Biochemist: A lone tyrosine stands out at this site, the only aromatic residue among small, aliphatic and amide-bearing neighbours. What protein is it in?

Structural biologist: A polymer-forming cytoskeletal protein from a Phycisphaerae bacterium, possibly just one domain of it. All the structures and binding effects we discuss are computed, not measured.

Biochemist: The target sequence is MTIVCLYCNKPQEVSRRAVQLTCKHCYKSLKVEDILIKQYEARRSIETCGMVVVEKRGHVVADRILCGGLIVRGKVKGAVTSRGSVLVGPEADLIGDVTAPALAVGAGAVLNGNYQIVPTQPE

The starting design, a 64-residue minibinder, is MIHMNVSFSDEDGNRYSLRVEGDRMFLSIKRAGASRGTEPEEKTSEEVARIASAAGAILLILPN

Backbone model:
């Protein structure tokens, strides 16, 4: 499967069974598992090349969220840098600044922050 | 309620600044080489999606 490095933004092929690996371009350690948030969680950071999915009853507060993609059905507060799409569902809250290549916002979502849309560029 | 500022750029270096207040959207464009952007102009969500797509940005904000 293809992931995009959270730090150097370069794509690479990795095993579908990988949980953690070293980026072959910048040599930083990368988590690649999806993260599912079903409840209240407070963390300094969330970092994965996989998807972060915050379910309807999920609520995450973090300083930084670096991810391969983000789906918000519940509540998120924090600074988000996503290498993939950010999808904010109809009843979802997303508070904080976001950088991502794509953003979709459902009707009735609550958003507050600055959003920068930056296309993915292979380099 | 939505309160956000969205920014993106195109390949020519034009910068797009979108302010979203609830269901209303206001777009300003700072063209490459200009000292400042245009006056904000109200746009529909459909117009914003087309302008963003033409600029190479994927942005969809569904109205209520």
């Amino acid at each position: 499967m293809t992931i995009v490095c959270l730090y150097c933004n370069k794509p690479q092929e990795v095993s579908r069974r990988a949980v953690q690996l070293t980026c072959k371009h910048c040599y930083k350690s990368l988590k690649v598992e999806d993260i599912l948030i079903k409840q209240y969680e407070a963390r300094r950071s969330i970092e994965t090349c996989g998807m972060v999915v915050v379910e309807k009853r999920g609520h995450v507060v973090a300083d930084r969220i670096l991810c391969g993609g983000l789906i918000v059905r519940g509540k998120v507060k924090g600074a988000v840098t996503s290498r993939g799409s950010v999808l904010v569902g109809p009843e979802a809250d997303l508070i904080g600044d976001v950088t991502a290549p794509a953003l979709a916002v459902g009707a009735g979502a609550v958003l507050n922050g600055n959003y920068q849309i930056v296309p993915t560029q292979p380099e | 309620m939505i309160h956000m500022n969205v920014s993106f750029s195109d390949e020519d270096g034009n910068r797009y600044s979108l302010r979203v207040e609830g269901d209303r959207m206001f777009l300003s464009i700072k063209r490459a080489g200009a000292s400042r952007g245009t006056e904000p102009e109200e746009k529909t969500s459909e117009e914003v999606a087309r302008i963003a797509s033409a600029a190479g940005a994927i942005l969809l904000i569904l109205p209520n």

How do they meet?

Structural biologist: Strand to strand. In the binder's first strand, H3, N5 and S7 form backbone hydrogen bonds along the target from L111 to I117, while M4 and V6 rest against that tyrosine, Y115. The binder's fourth strand pairs with target L103 and V105, and its tail reaches the target loop from G106 to A109. Each round tests a mutation in the parent sequence, the best design so far.

Biochemist: Is the V6Y variant predicted to bind less well than the starting design?

Structural biologist: Yes, far less well. The binder's V6 fits against target Y115 and I117, but with tyrosine there, no reliable complex emerges. The ring is probably too large for the space. We keep valine.

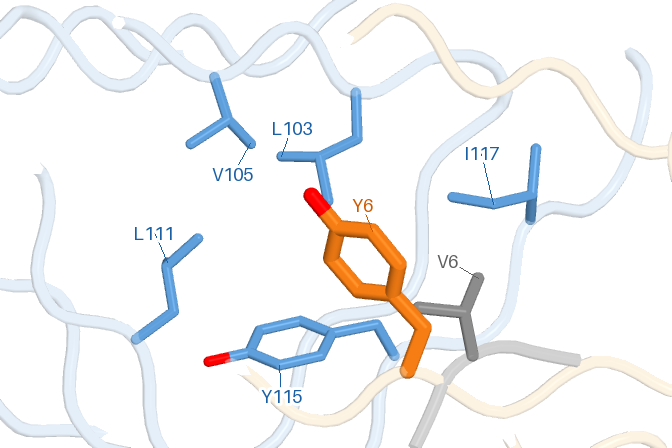
V6Y, with the old side chain in gray, the new one in orange, and target residues including L103, Y115 and I117 in blue. These views use one predicted model apiece and draw its polar contacts as dashes; the text follows the consensus of the predictions, so the two can differ.

Biochemist: If we swap in L59F, does the modelled binder hold on any differently?

Structural biologist: Yes, it loses some hold, so leucine stays. In the fourth strand, phenylalanine touches target L103 and I117 just as leucine does. Elsewhere, binder I2 gains contact with V105, but I61 loses it, and H3 loses its backbone bond to G113. The extra bulk may nudge both strands out of place.

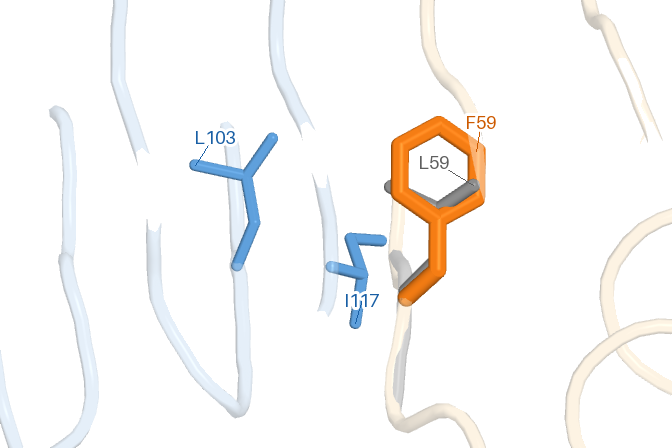
L59F beside target L103 and I117.

Biochemist: Does I58F improve predicted binding?

Structural biologist: No, it's roughly neutral and isn't carried forward. Either residue lies against target A102 and bonds through its backbone to L103. A small alanine seems to offer the larger ring nothing more to grip.

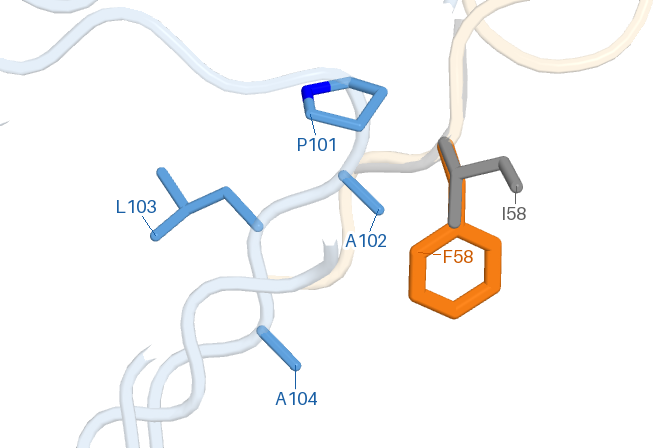
I58F with target P101, A102, L103 and A104.

Biochemist: Is N64Q expected to bind less well than the parent sequence?

Structural biologist: No, better, and it becomes the parent sequence. At the binder's C-terminus, asparagine hydrogen-bonds to the backbone of target G108, whereas glutamine reaches G106 as well. Glycines leave their backbone accessible, and an extra methylene plausibly helps the amide get there.

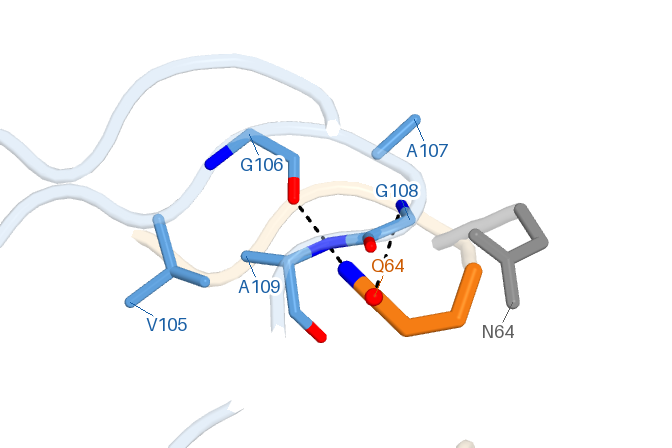
N64Q at the target loop containing G106, A107 and G108.

Biochemist: With V6F, does the predicted hold change?

Structural biologist: Yes, it weakens drastically, and we keep V6. The valine's fit against target Y115 and I117 gives way to an uncertain binding position. Since phenylalanine fares like tyrosine, the likely problem is the ring rather than the hydroxyl.

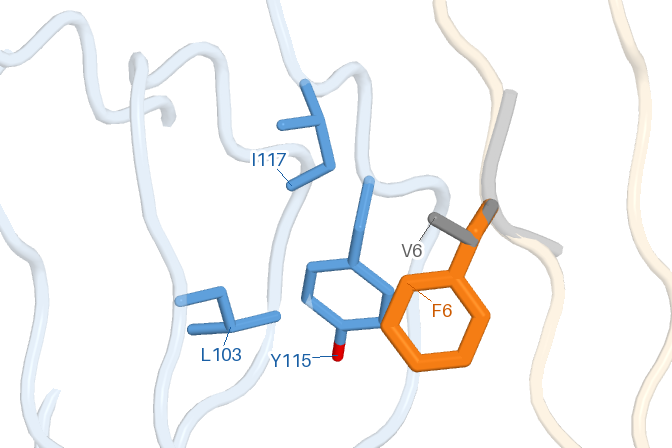
V6F among target L103, Y115 and I117.

Biochemist: Does M4E improve binding in the predictions?

Structural biologist: No, it makes it far worse, so methionine stays. From the first strand, M4 nestles among target L103, L111 and Y115, while the glutamate variant has no convincing docked arrangement. Burying a carboxylate in that greasy patch would strip away its water without supplying an opposite charge.

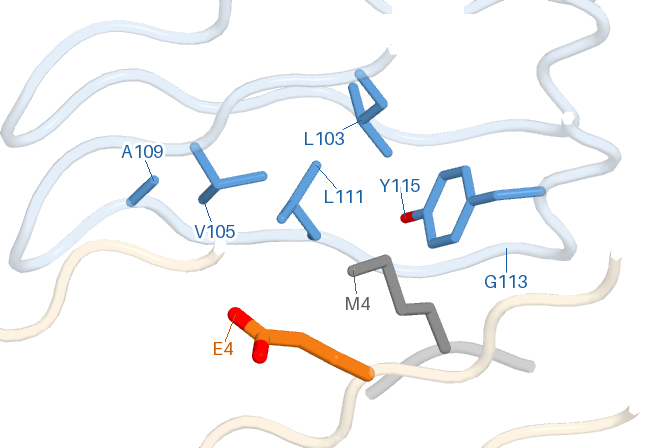
M4E with target residues including L103, L111 and Y115.

Biochemist: Does F8A bind less well by computation?

Structural biologist: Yes, much less well, and it is dropped. In the parent sequence, F8 of the first strand leans on target I117. With alanine, the binder can't be placed reliably. Removing the ring may cost both that contact and support for the binder's own fold.

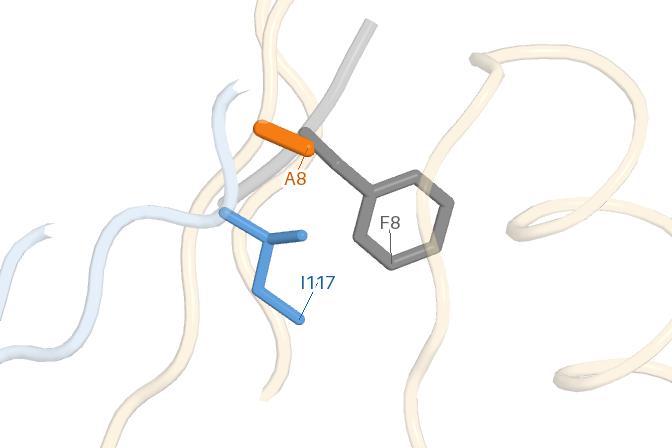
F8A next to target I117.

Biochemist: If we swap in Q64H, does the modelled grip differ?

Structural biologist: Yes, it loosens. Glutamine's hydrogen bonds to the target backbone at G106 and G108 disappear, and histidine finds no lasting contact. It can hydrogen-bond in principle, but its rigid ring may not reach the right angle. Q64 stays.

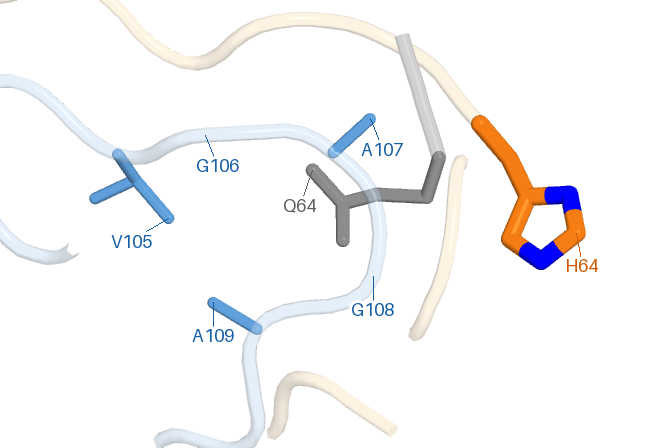
Q64H near target G106, A107 and G108.

Biochemist: And does Q64Y improve predicted binding?

Structural biologist: No, it makes it worse, so we keep glutamine. Tyrosine gives up the same hydrogen bonds and only grazes target A107 and G108. This loop apparently suits a flexible amide at the binder's tip better than a ring.

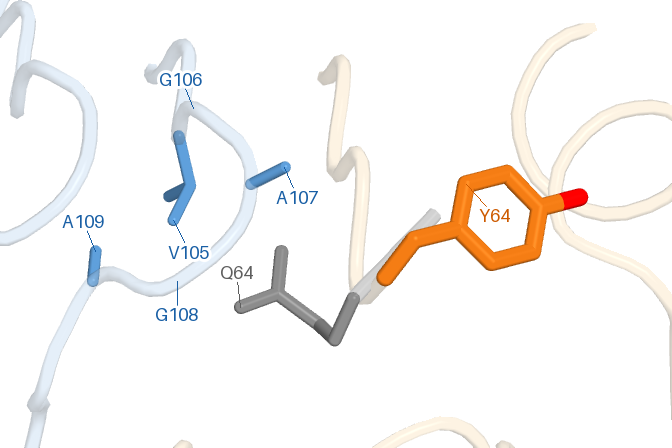
Q64Y alongside the target loop from G106 to A109.

Biochemist: Is I2R predicted to bind less well than the parent sequence?

Structural biologist: No, it binds better and is carried forward. In the binder's N-terminal loop, isoleucine simply rests on target L111. Arginine keeps that contact and adds hydrogen bonds to the backbone of G106 and A109, as suits a long hydrocarbon stem tipped with donors. Binder M4 loses touch with L103, and V6 and L59 with I117, but the new bonds seem to outweigh that.

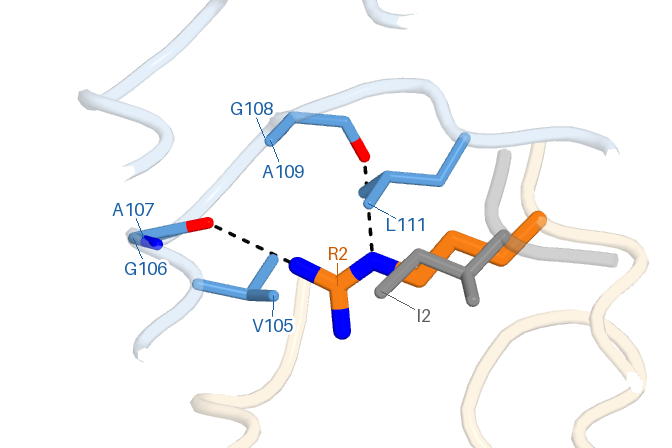
I2R with target residues including G106, A109 and L111.

Biochemist: Does swapping in R15T change the expected hold?

Structural biologist: Not really; it's much as before, and R15 remains. This position is in the binder's second strand, and neither side chain keeps up any contact with the target.

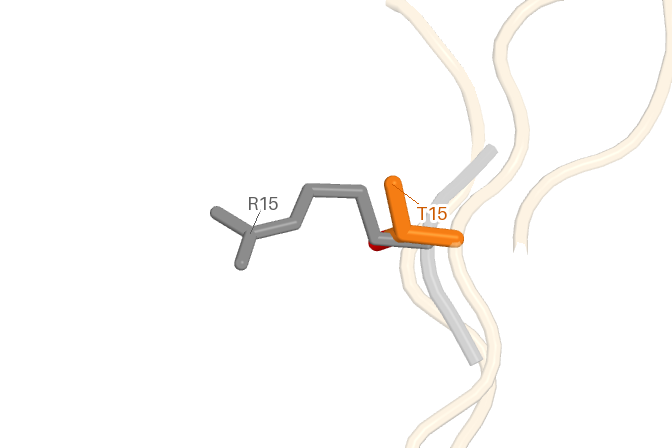
R15T, with no target residue near enough to be drawn.

Biochemist: Does L60W improve modelled binding?

Structural biologist: No, it's about neutral, and we keep leucine. Both residues make fourth-strand backbone bonds to target L103 and V105 and touch A104. Even tryptophan fits, which suggests this side chain has open space around it.

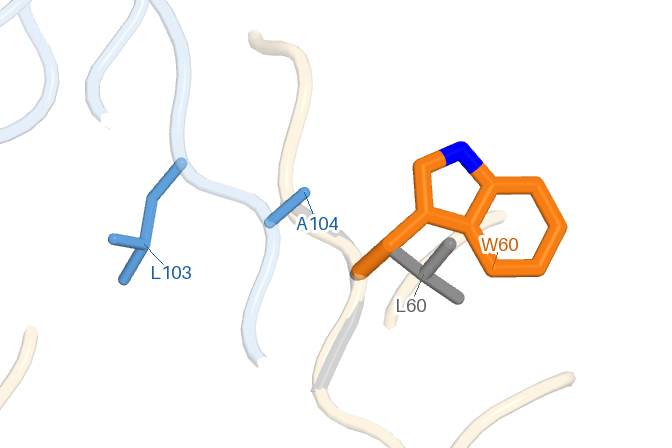
L60W beside target L103 and A104.

Biochemist: Is the I58K variant expected to bind less well?

Structural biologist: No, it binds better, and K58 joins the parent sequence. Like isoleucine, lysine touches target A102 and makes the backbone bond to L103. Meanwhile binder F8 eases away from I117, and L60 from A104, so the contacts don't explain the gain. A charged tip may suit a partly exposed position, but that is conjecture.

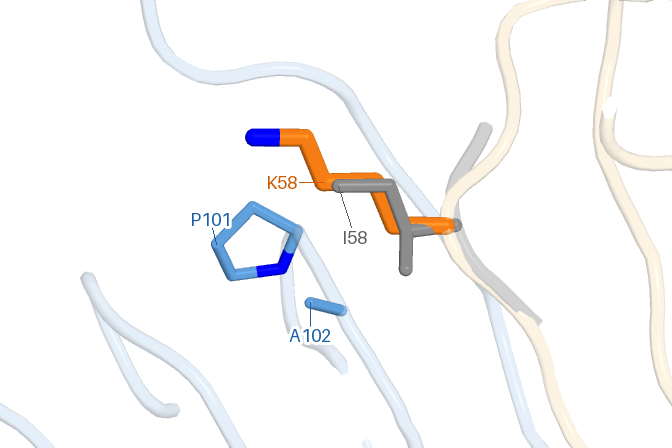
I58K near target P101 and A102.

Biochemist: If we swap in L59G, is the predicted hold any different?

Structural biologist: Yes, it falls sharply, and leucine stays. L59 sits against target L103, and with glycine no dependable complex forms. Glycine probably leaves a cavity and makes the strand floppier. Together with L59F, this points to a medium-sized hydrophobic side chain.

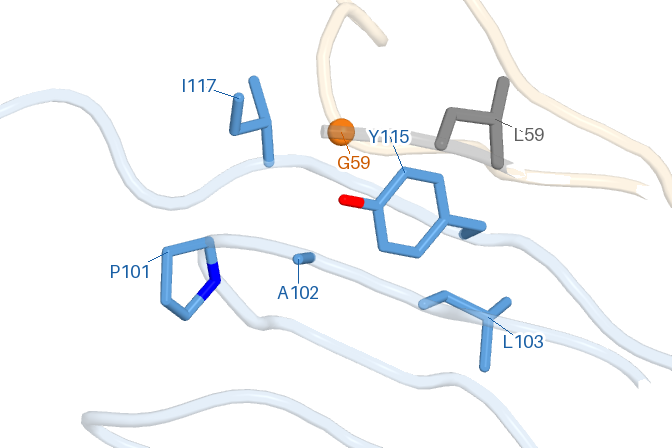
L59G with target residues including L103, Y115 and I117.

Biochemist: Does M4I improve computed binding?

Structural biologist: No, it's roughly level, so M4 remains. Isoleucine keeps methionine's contacts with target L111 and Y115 and adds N112 and G113, while binder M1 gains a backbone bond to L111. More contacts needn't mean a better design. Set beside M4E, this suggests hydrophobic character matters more here than exact shape.

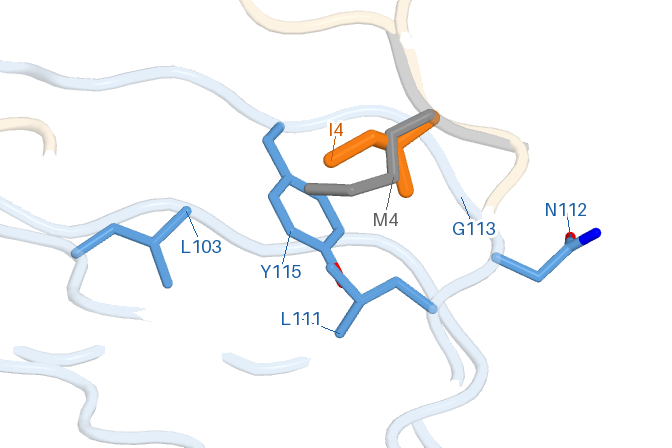
M4I with target residues including L111, N112, G113 and Y115.

Biochemist: Is L60V predicted to bind less well than the parent sequence?

Structural biologist: No, about as well, and it isn't adopted. Valine preserves the backbone bonds to target L103 and V105 and restores contact with A104. With valine, leucine and tryptophan all tolerated, this position seems to contribute mainly through its backbone.

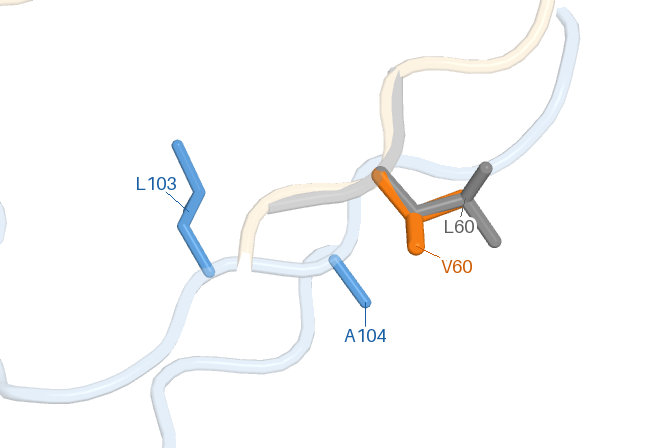
L60V next to target L103 and A104.

Biochemist: With R2F swapped in, does the modelled binder hold on differently?

Structural biologist: Yes, it loses a great deal of hold, so arginine stays. Phenylalanine lies against target V105, A109 and L111, but its ring can't make arginine's hydrogen bonds to G106 and A109. Binder M1 gains backbone bonds to A109 and L111, and V6 regains I117, while I61 loses V105. Arginine outdoes both isoleucine and phenylalanine, so its polar tip is the likely advantage.

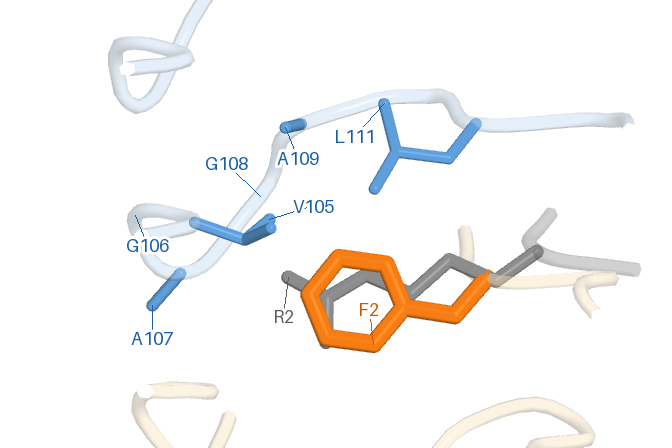
R2F among target residues including V105, G106, A109 and L111.

Biochemist: Does F8R improve predicted binding?

Structural biologist: No, it makes it far worse, and we keep F8. In this parent sequence the ring only brushes target I117, yet with arginine there is no trustworthy binding arrangement. So light a contact hardly explains the loss. As with alanine, I suspect the binder needs the ring to support its own structure.

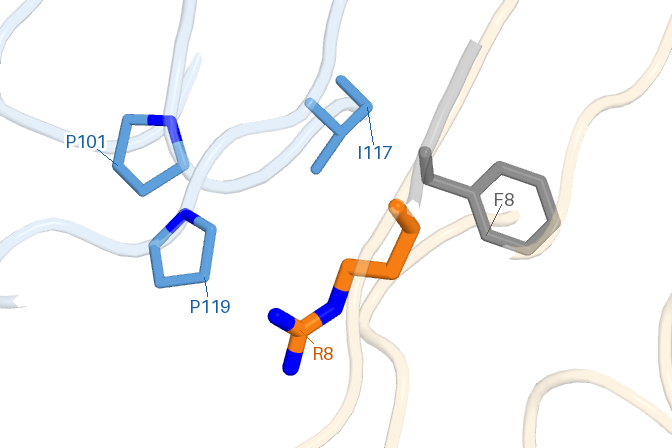
F8R near target P101, I117 and P119.

Biochemist: Which design comes out best overall?

Structural biologist: The one combining N64Q, I2R and I58K, predicted to bind far better than the start, with a confidently modelled interface. In that complex, binder Q64 bonds to the backbone of target A109 rather than G106 and G108, so its exact partner in the loop is uncertain.

Its sequence is MRHMNVSFSDEDGNRYSLRVEGDRMFLSIKRAGASRGTEPEEKTSEEVARIASAAGAKLLILPQ

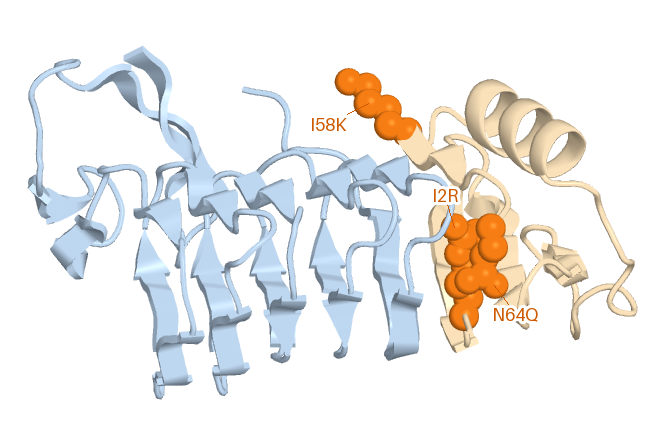
The whole final complex, with the target in pale blue, the binder in pale orange and side chains that differ from the start as orange spheres.

Biochemist: So what does this target want from a binder?

Structural biologist: The predictions favor backbone pairing along both target strands: binder H3, N5 and S7 with the stretch from L111 to I117, and K58, L60 and L62 with L103 and V105. Binder N5 also hydrogen-bonds to target N114, and I61 covers V105, though neither is varied here.

Against target L103, L111 and Y115, they favor well-fitted hydrophobic side chains: methionine or isoleucine at binder position 4, valine at 6 and leucine at 59. Phenylalanine is preferred at 8, perhaps for the fold. At the target's G106 to A109 loop, they favor flexible hydrogen-bond donors, arginine at binder position 2 and glutamine at 64. Lysine is preferred at 58 for unclear reasons, while 15 and 60 tolerate the changes tried.

They argue against aromatic rings at binder positions 2, 6, 59 and 64, glutamate at 4, glycine at 59, and alanine or arginine at 8.